Student: The target is a Sel1 repeat family protein from Streptomyces: MSVPATPDAALWRLVRAAYDDGHPISMQDAARAAELGYVQGMVVYGIGLGNVGRDAEAEGWLRRSITHGDPMGSVALGTLYLDRGDLDEAERVIRPVAESGNAGAKEALAEIRQRRAARR

The starting binder is this nanobody: QVQLVESGGGLVQAGGSLRLSCAASRSINSLYPMGWYRQAPGKQRELVADITFLGVVNYADSVKGRFTIARDNAKNTAYLQMNSLKPEDTAVYYCNANLLRRSSEDLWGQGTQVTVSS

In silico complex, binder last:
């Protein structure tokens, strides 16, 4: 887990609550956490950016979280690709994480397969 | 079929508070935000607030500081706390779960009337 050298304890608590349980966090606080190097903050911020249509920024932060080994980053990036209809890219990112047992990835993989079947 | 069940509306005096709830009939994964839109008579439906699966909130400028959105992922439920209500907040409030931002398959609740008297 990547924790900044001088963490803001309150910010860290907000990011963990958001990441672990979905508790509210502002876009500004998510951005601060990502910029400080919090891997969980990169995922939280990336998802928030995707929700407001800032897709290129979202992809950048989510890719960064994946280089740090966070499987939720892969789920989020795959969801971003799925939202754009890029089913092959979505599956490429999601499949390994789903096969390792991640529940969110399994759900995302099922959605990808459903949409692929619907295209046929 | 996923359904959204809304509750918590009503009539309240200006300055008062209401809390809206929206429960999904089954789990919906990180592919969607949950939130509320509102529509006053003769006006377009407008976003009030939404919250991503991992908690990032987004508010309309007109409600910032007065409304607070939250979600309980274990119960598949979102909550909108509305404080310092104004007559211009009067509208039908619709819960929304957006499966994907670009999907025409958005899920909508039946709507909850909020009326704020002066």
């Amino acid at each position: 887990m990547s924790v900044p050298a001088t963490p803001d304890a309150a910010l860290w608590r907000l990011v963990r609550a958001a990441y672990d349980d979905g508790h509210p966090i502002s876009m500004q606080d998510a951005a601060r956490a990502a910029e400080l190097g919090y891997v969980q903050g990169m995922v939280v911020y990336g998802i928030g950016l995707g929700n407001v249509g800032r897709d290129a920024e979202a992809e950048g932060w989510l890719r960064r979280s994946i280089t740090h080994g966070d499987p939720m980053g892969s789920v989020a990036l795959g969801t971003l690709y799925l939202d754009r209809g890029d089913l092959d890219e979505a599956e490429r990112v999601i499949r390994p994480v789903a096969e390792s047992g991640n529940a969110g990835a399994k759900e995302a993989l099922a959605e990808i397969r459903q949409r692929r079947a619907a295209r046929r | 079929q996923v359904q959204l069940v809304e509750s918590g509306g009503g009539l309240v005096q200006a300055g008062g508070s209401l809390r809206l709830s929206c429960a999904a009939s089954r789990s919906i994964n990180s592919l969607y935000p949950m939130g509320w839109y509102r529509q006053a008579p003769g006006k377009q439906r407008e976003l009030v607030a939404d919250i991503t699966f991992l908690g990032v909130v987004n508010y309309a400028d007109s409600v910032k500081g007065r409304f607070t959105i939250a979600r309980d992922n274990a119960k598949n439920t979102a909550y909108l706390q509305m404080n310092s209500l104004k007559p211009e907040d009067t509208a039908v409030y619709y819960c929304n779960a957006n499966l994907l931002r670009r999907s025409s398959e958005d899920l909508w609740g039946q709507g909850t009337q909020v009326t704020v008297s002066s």

Where do they meet?

Tutor: On a mostly helical surface. The binder's CDR2 covers a hydrophobic patch around target Val44 and Ile47 and hydrogen-bonds to the loop backbone at target Ile25. CDR1 touches target Asn51 and Thr79, while CDR3 reaches the charged area around target Asp83. Numbering runs sequentially along each chain, with no antibody scheme. All structures and binding effects here are computed, not measured.

Student: What do Asp50Phe, Ile51Phe and Leu54Trp do to the binder?

Tutor: Asp50 hydrogen-bonds to target Asn51, Ile51 touches target Pro24, and Leu54 rests against target Tyr19, Val44 and Ile47. The variant is predicted to destabilize the complex greatly and has no reliable placement. Three large aromatics may overcrowd CDR2.

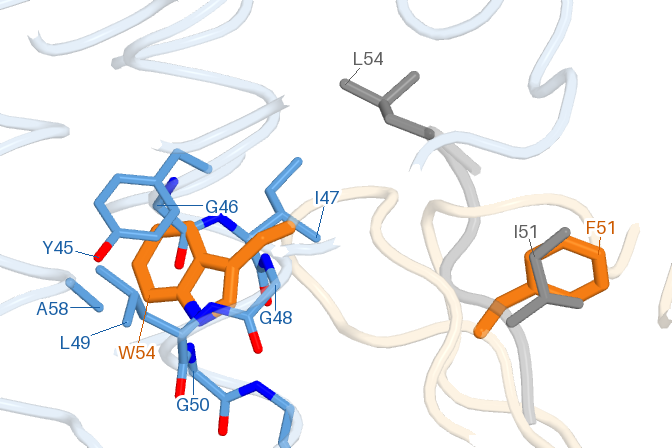
Leu54Trp and Ile51Phe are overlaid on the parent's pose near target Ile47 and Asn51, with old side chains gray, new ones orange and target residues blue. In every panel, a dashed line is a polar contact in that particular model; the text follows the consensus of the predictions, so the two can differ.

Student: What about Asp50Arg with Thr52Gly?

Tutor: Both original residues contact target Asn51, and Thr52 also meets target Ile47. The modelled interface deteriorates sharply, leaving the pose uncertain. Disturbing two partners of that asparagine at once may be responsible.

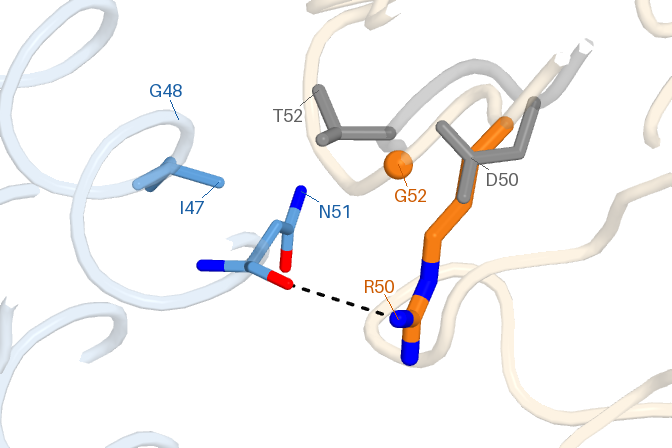
Thr52Gly and Asp50Arg appear beside target Ile47, Gly48 and Asn51.

Student: And Leu99Arg with Asp106Ser?

Tutor: Neither CDR3 residue has a steady target contact beforehand. This variant outperforms the start in silico and becomes the parent for further substitutions. Arg99 forms a salt bridge with target Glu111, and binder Tyr32 gains contact with target Thr79. The charge pair is a plausible cause, though Ser106, still without a steady contact, could contribute indirectly.

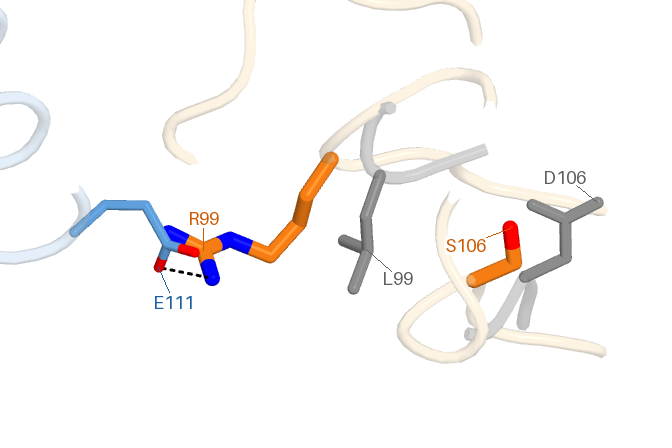
Leu99Arg and Asp106Ser are shown with target Glu111.

Student: How does Val57Thr fare?

Tutor: Val57, in CDR2, lies against target Pro24 and shares a backbone hydrogen bond with target Ile25. The variant underperforms badly in silico. Threonine is similar in shape but more polar, and it keeps both interactions, so the contacts don't explain the drop.

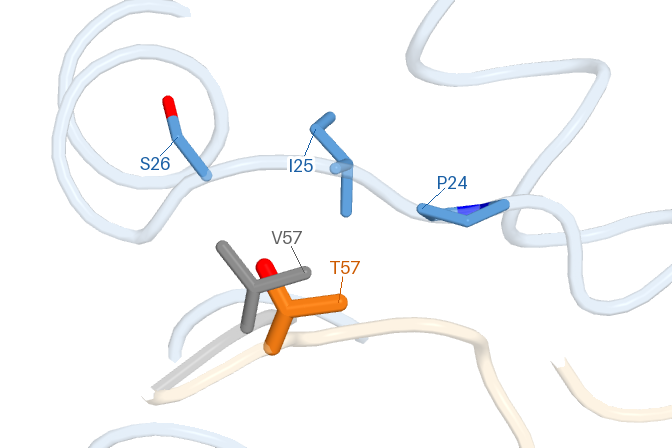
Val57Thr sits beside target Pro24, Ile25 and Ser26.

Student: What happens with Tyr32Val, Leu54Glu and Arg101Tyr?

Tutor: Tyr32 touches target Thr79 and Asp83, Leu54 covers the hydrophobic patch, and Arg101 forms salt bridges with target Asp55 and Asp83. Strong destabilization is predicted, and no dependable pose emerges. Putting a carboxylate on a nonpolar surface and removing the arginine's charge could both be costly.

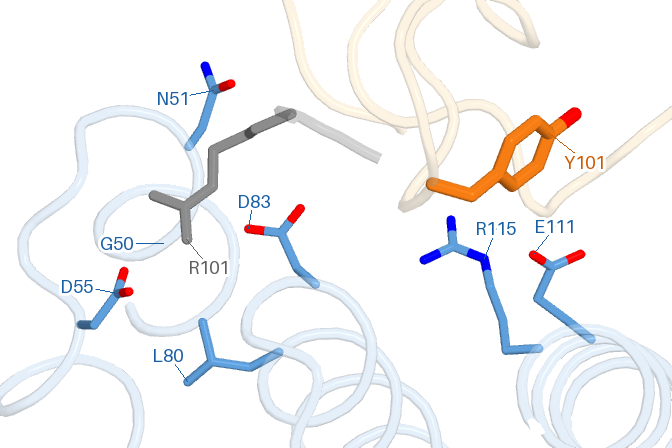
Arg101Tyr is overlaid on the parent's pose near target Asn51, Asp55 and Asp83.

Student: And Ile51Glu alone?

Tutor: Binder Ile51 leans on target Pro24. With glutamate, the modelled interface deteriorates severely and the binder cannot be placed with confidence. This position probably needs a nonpolar side chain, either for the proline or for the nanobody's own packing.

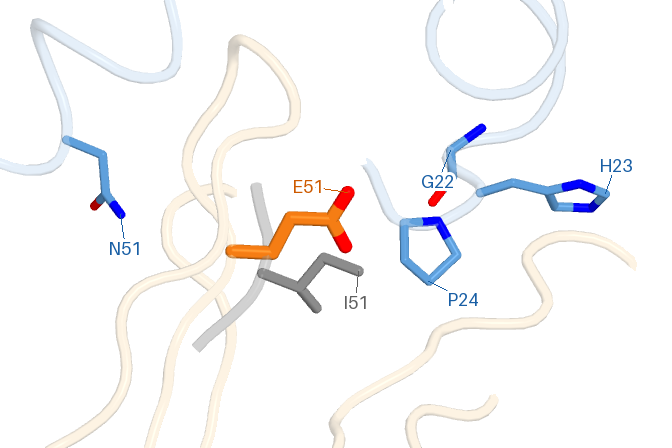
Ile51Glu is overlaid on the parent's pose near target His23 and Pro24.

Student: What about Leu54Ile with Leu100Tyr?

Tutor: Leu54 sits on the hydrophobic patch, and Leu100 on target Leu82 and Asp83. In silico, the pair underperforms by a wide margin. Ile54 keeps the patch and adds target Met72, while Tyr100 trades target Asp83 for Glu111. These contacts offer no clear cause, and neither substitution can be blamed alone.

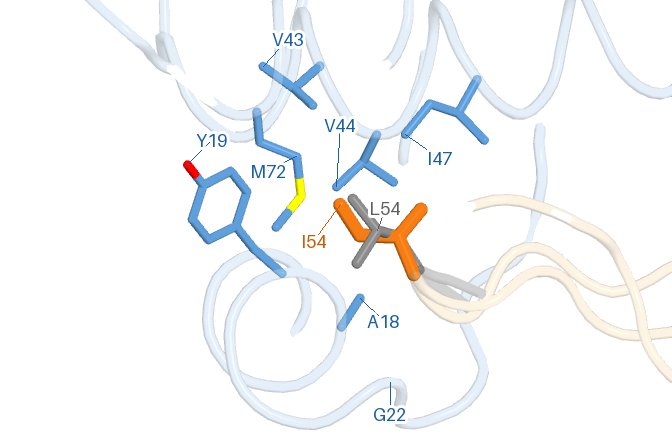
Leu54Ile is shown among target Tyr19, Val44, Ile47 and Met72.

Student: How do Pro33Met, Asp50His and Leu100Val do?

Tutor: Pro33 and Asp50 both meet target Asn51, while Leu100 touches target Leu82 and Asp83. The combination is predicted to destabilize the complex greatly. Met33 and Val100 now touch target Asn51, His50 has no steady partner, and binder Arg102 approaches target Arg115. The lost hydrogen bond and that repulsion may outweigh a new salt bridge from binder Arg99 to target Asp83.

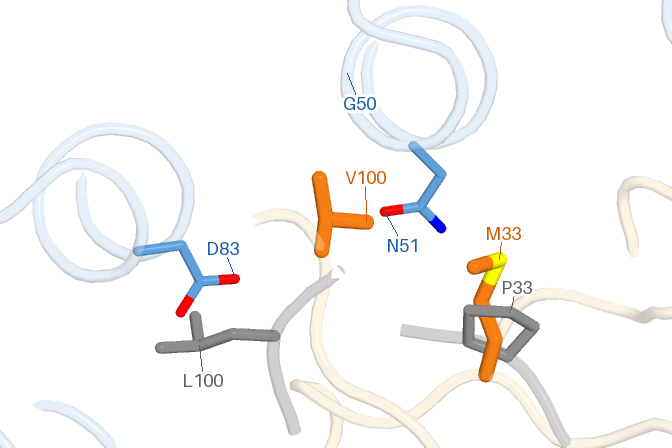
Leu100Val and Pro33Met appear near target Gly50, Asn51 and Asp83, with the parent overlaid on the new pose.

Student: And Gly55Arg with Glu105Lys?

Tutor: Gly55 makes a backbone hydrogen bond with target Ile25, and Glu105 lies near the like-charged target Glu111. The modelled interface deteriorates drastically, with no trustworthy pose. Lysine might seem to suit that neighbor, but arginine may not fit where glycine hugs the loop. Their effects aren't separated here.

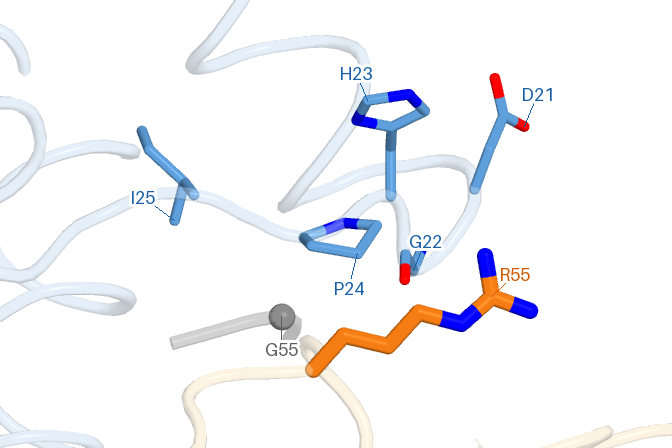
Gly55Arg is shown by the target loop from Asp21 to Ile25.

Student: What comes of Leu31Gly, Val57Thr and Leu100Phe?

Tutor: In the parent, Leu31 touches target Val75 and Ala76, Val57 lines the target loop, and Leu100 meets target Leu82 and Asp83. The variant performs about equally in silico, so the parent stays. Gly31 loses contact, Thr57 holds the loop, and Phe100 reaches target Thr79, Leu82 and Glu111. Binder Arg99 switches its salt bridge to target Glu107. Since Val57Thr alone is so costly, something here apparently compensates.

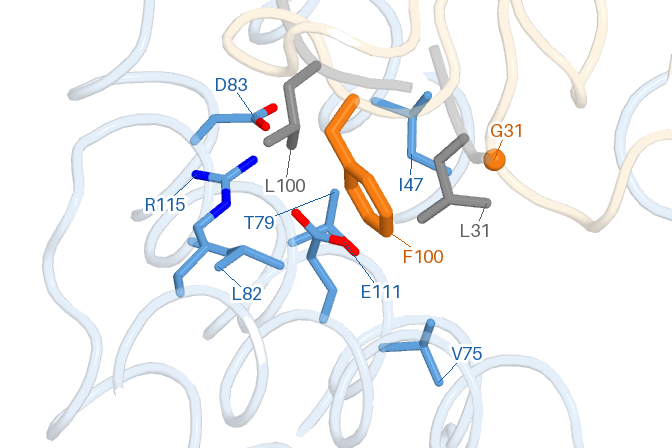
Leu100Phe and Leu31Gly appear with target Val75, Thr79, Leu82 and Glu111.

Student: What about Ile51Leu, Phe53His and Arg102Tyr?

Tutor: Ile51 contacts target Pro24, Phe53 grazes target Gly22, and the backbone of Arg102 hydrogen-bonds to target Asp83. This set underperforms in silico. Leu51 retains its contact, His53 meets target Ile47, and Tyr102 rests on target Asp83 without the hydrogen bond. Losing that bond and a positive charge near the aspartate may matter.

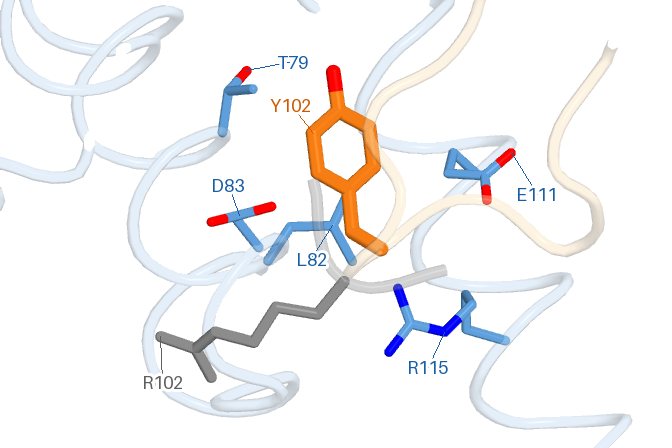
Arg102Tyr appears near target Leu82, Asp83 and Arg115, with the parent overlaid on the new pose.

Student: And Thr52Met, Leu54Met and Gly55Tyr?

Tutor: Thr52 and Leu54 share target Ile47, and Gly55 bonds to the backbone of target Ile25. The prediction is a heavily destabilized complex with no well-defined arrangement. Longer or bulkier side chains probably disrupt CDR2's close fit.

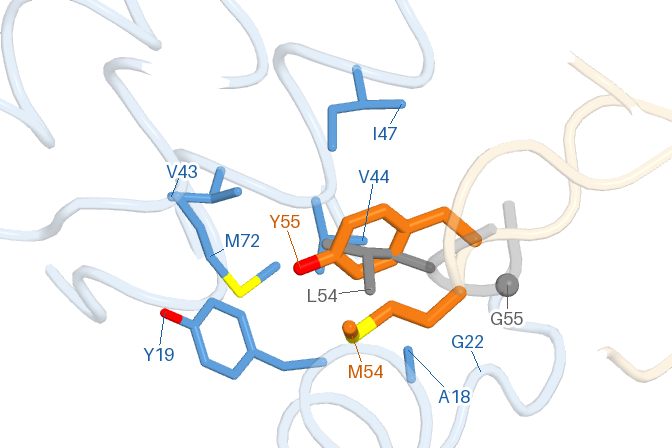
Leu54Met and Gly55Tyr are shown with target Tyr19, Gly22, Val44 and Ile47.

Student: What does Pro33Ala do?

Tutor: Pro33, in CDR1, presses against target Asn51. The modelled interface improves, and this variant becomes the parent. Ala33 only brushes that asparagine, so the contacts don't account for the gain. Perhaps removing proline's ring lets the backbone settle more comfortably.

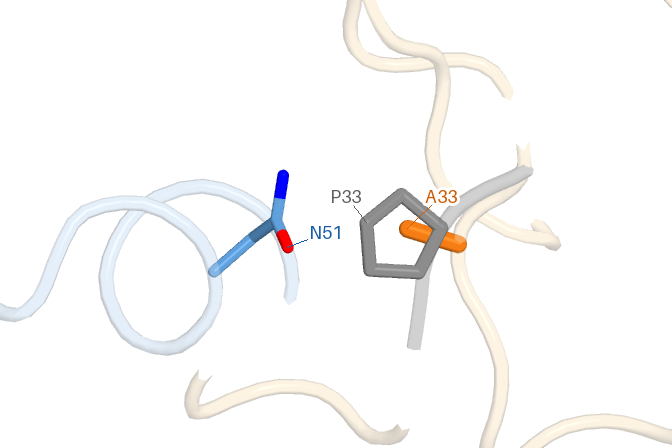
Pro33Ala sits beside target Asn51.

Student: How about Gly55Ile?

Tutor: Gly55 still pairs with the backbone of target Ile25. The substitution is predicted to destabilize the complex severely, and no convincing pose remains. Together with the arginine and tyrosine variants, this suggests that the position needs glycine's small size or backbone freedom.

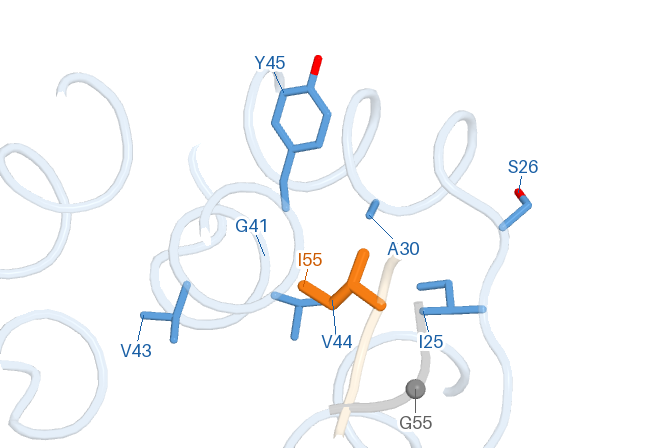
Gly55Ile is overlaid on the parent's pose near target Ile25, Ser26 and Val44.

Student: And Val56Leu?

Tutor: Val56 nestles among target Met27, Val44 and Gly48. Leucine underperforms it in silico. Leu56 keeps those neighbors and adds target Tyr45, but binder Arg101 loses its salt bridge to target Asp55. The longer side chain may nudge the binder out of position.

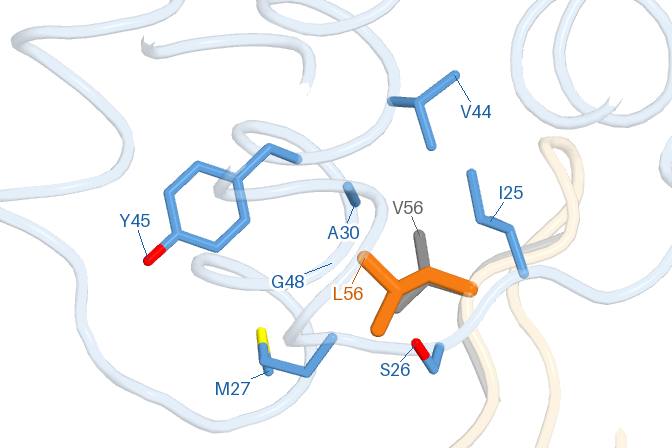
Val56Leu is shown among target Met27, Val44, Tyr45 and Gly48.

Student: What happens with Glu105Pro?

Tutor: Glu105, in CDR3, forms a salt bridge with target Arg115 but also sits near target Glu111. Predicted stability is essentially unchanged, and the parent is kept. Pro105 has no lasting target contact, so losing an attraction and a repulsion may roughly cancel.

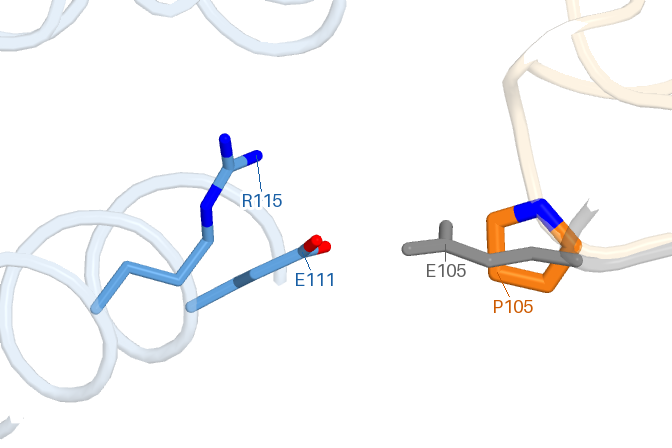
Glu105Pro appears with target Glu111 and Arg115.

Student: How does Thr52Ile fare?

Tutor: Thr52 fits against target Ile47 and Asn51. Here the modelled interface deteriorates greatly, and the binder's position becomes uncertain. Variants carrying glycine or methionine here also lose the pose, so threonine's size and hydroxyl may both suit this partly polar spot.

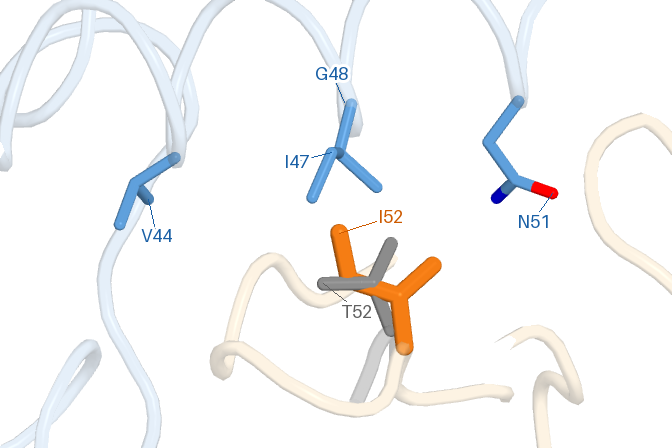
Thr52Ile is shown by target Val44, Ile47, Gly48 and Asn51.

Student: What about Phe53Gly, Val57Thr and Leu100Phe?

Tutor: Phe53 skims target Gly22, and Val57 lines target Pro24 and Ile25. In this parent, Leu100 touches target Ile47 and shares a backbone hydrogen bond with target Asn51. The variant is predicted to stabilize the complex and is carried forward. Gly53 makes only faint contact, Thr57 preserves the loop interactions, and Phe100 settles on target Gly50, Thr79 and Leu80. Binder Leu31 gains target Ile47 and binder Asn58 gains target Val52, although binder Arg101 loses its salt bridge to target Asp55. The aromatic ring may fill the space between helices better, but no single substitution can take the credit.

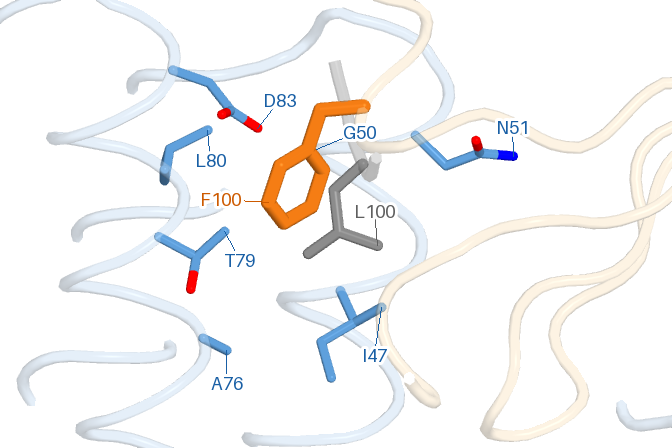
Leu100Phe is shown among target Ile47, Gly50, Thr79 and Leu80.

Student: Which design is best overall?

Tutor: That one, which far outperforms the start in silico. It carries Pro33Ala, Phe53Gly, Val57Thr, Leu99Arg, Leu100Phe and Asp106Ser: QVQLVESGGGLVQAGGSLRLSCAASRSINSLYAMGWYRQAPGKQRELVADITGLGVTNYADSVKGRFTIARDNAKNTAYLQMNSLKPEDTAVYYCNANRFRRSSESLWGQGTQVTVSS

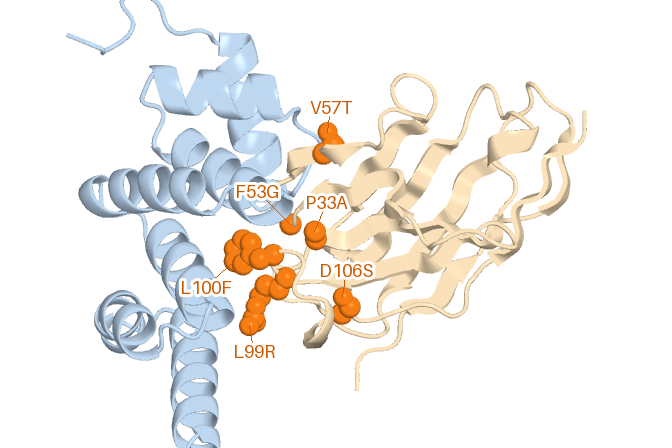
The final complex shows the target in pale blue and the binder in pale orange, with side chains that differ from the start as orange spheres.

Student: So what does this target want from a binder?

Tutor: The predictions favor a closely fitted CDR2. That means nonpolar Ile51 against target Pro24, medium-sized hydrophobic Leu54 and Val56 around target Val44, and compact, polar Asp50 and Thr52 beside target Asn51. Binder positions 55 and 57 hold target Ile25 through their backbones, with glycine preferred at 55.

CDR1 and CDR3 allow more change. The favored combination has small Ala33, aromatic Phe100 near target Thr79 and Leu80, and positive Arg99 and Arg102 facing the target's acidic Asp55, Asp83 and Glu111.

The predictions argue against added bulk at binder positions 52, 55 and 56, and against negative charge at 51. They also call for caution with Thr57, which is costly alone and is tolerated only in variants that include Phe100 and other substitutions.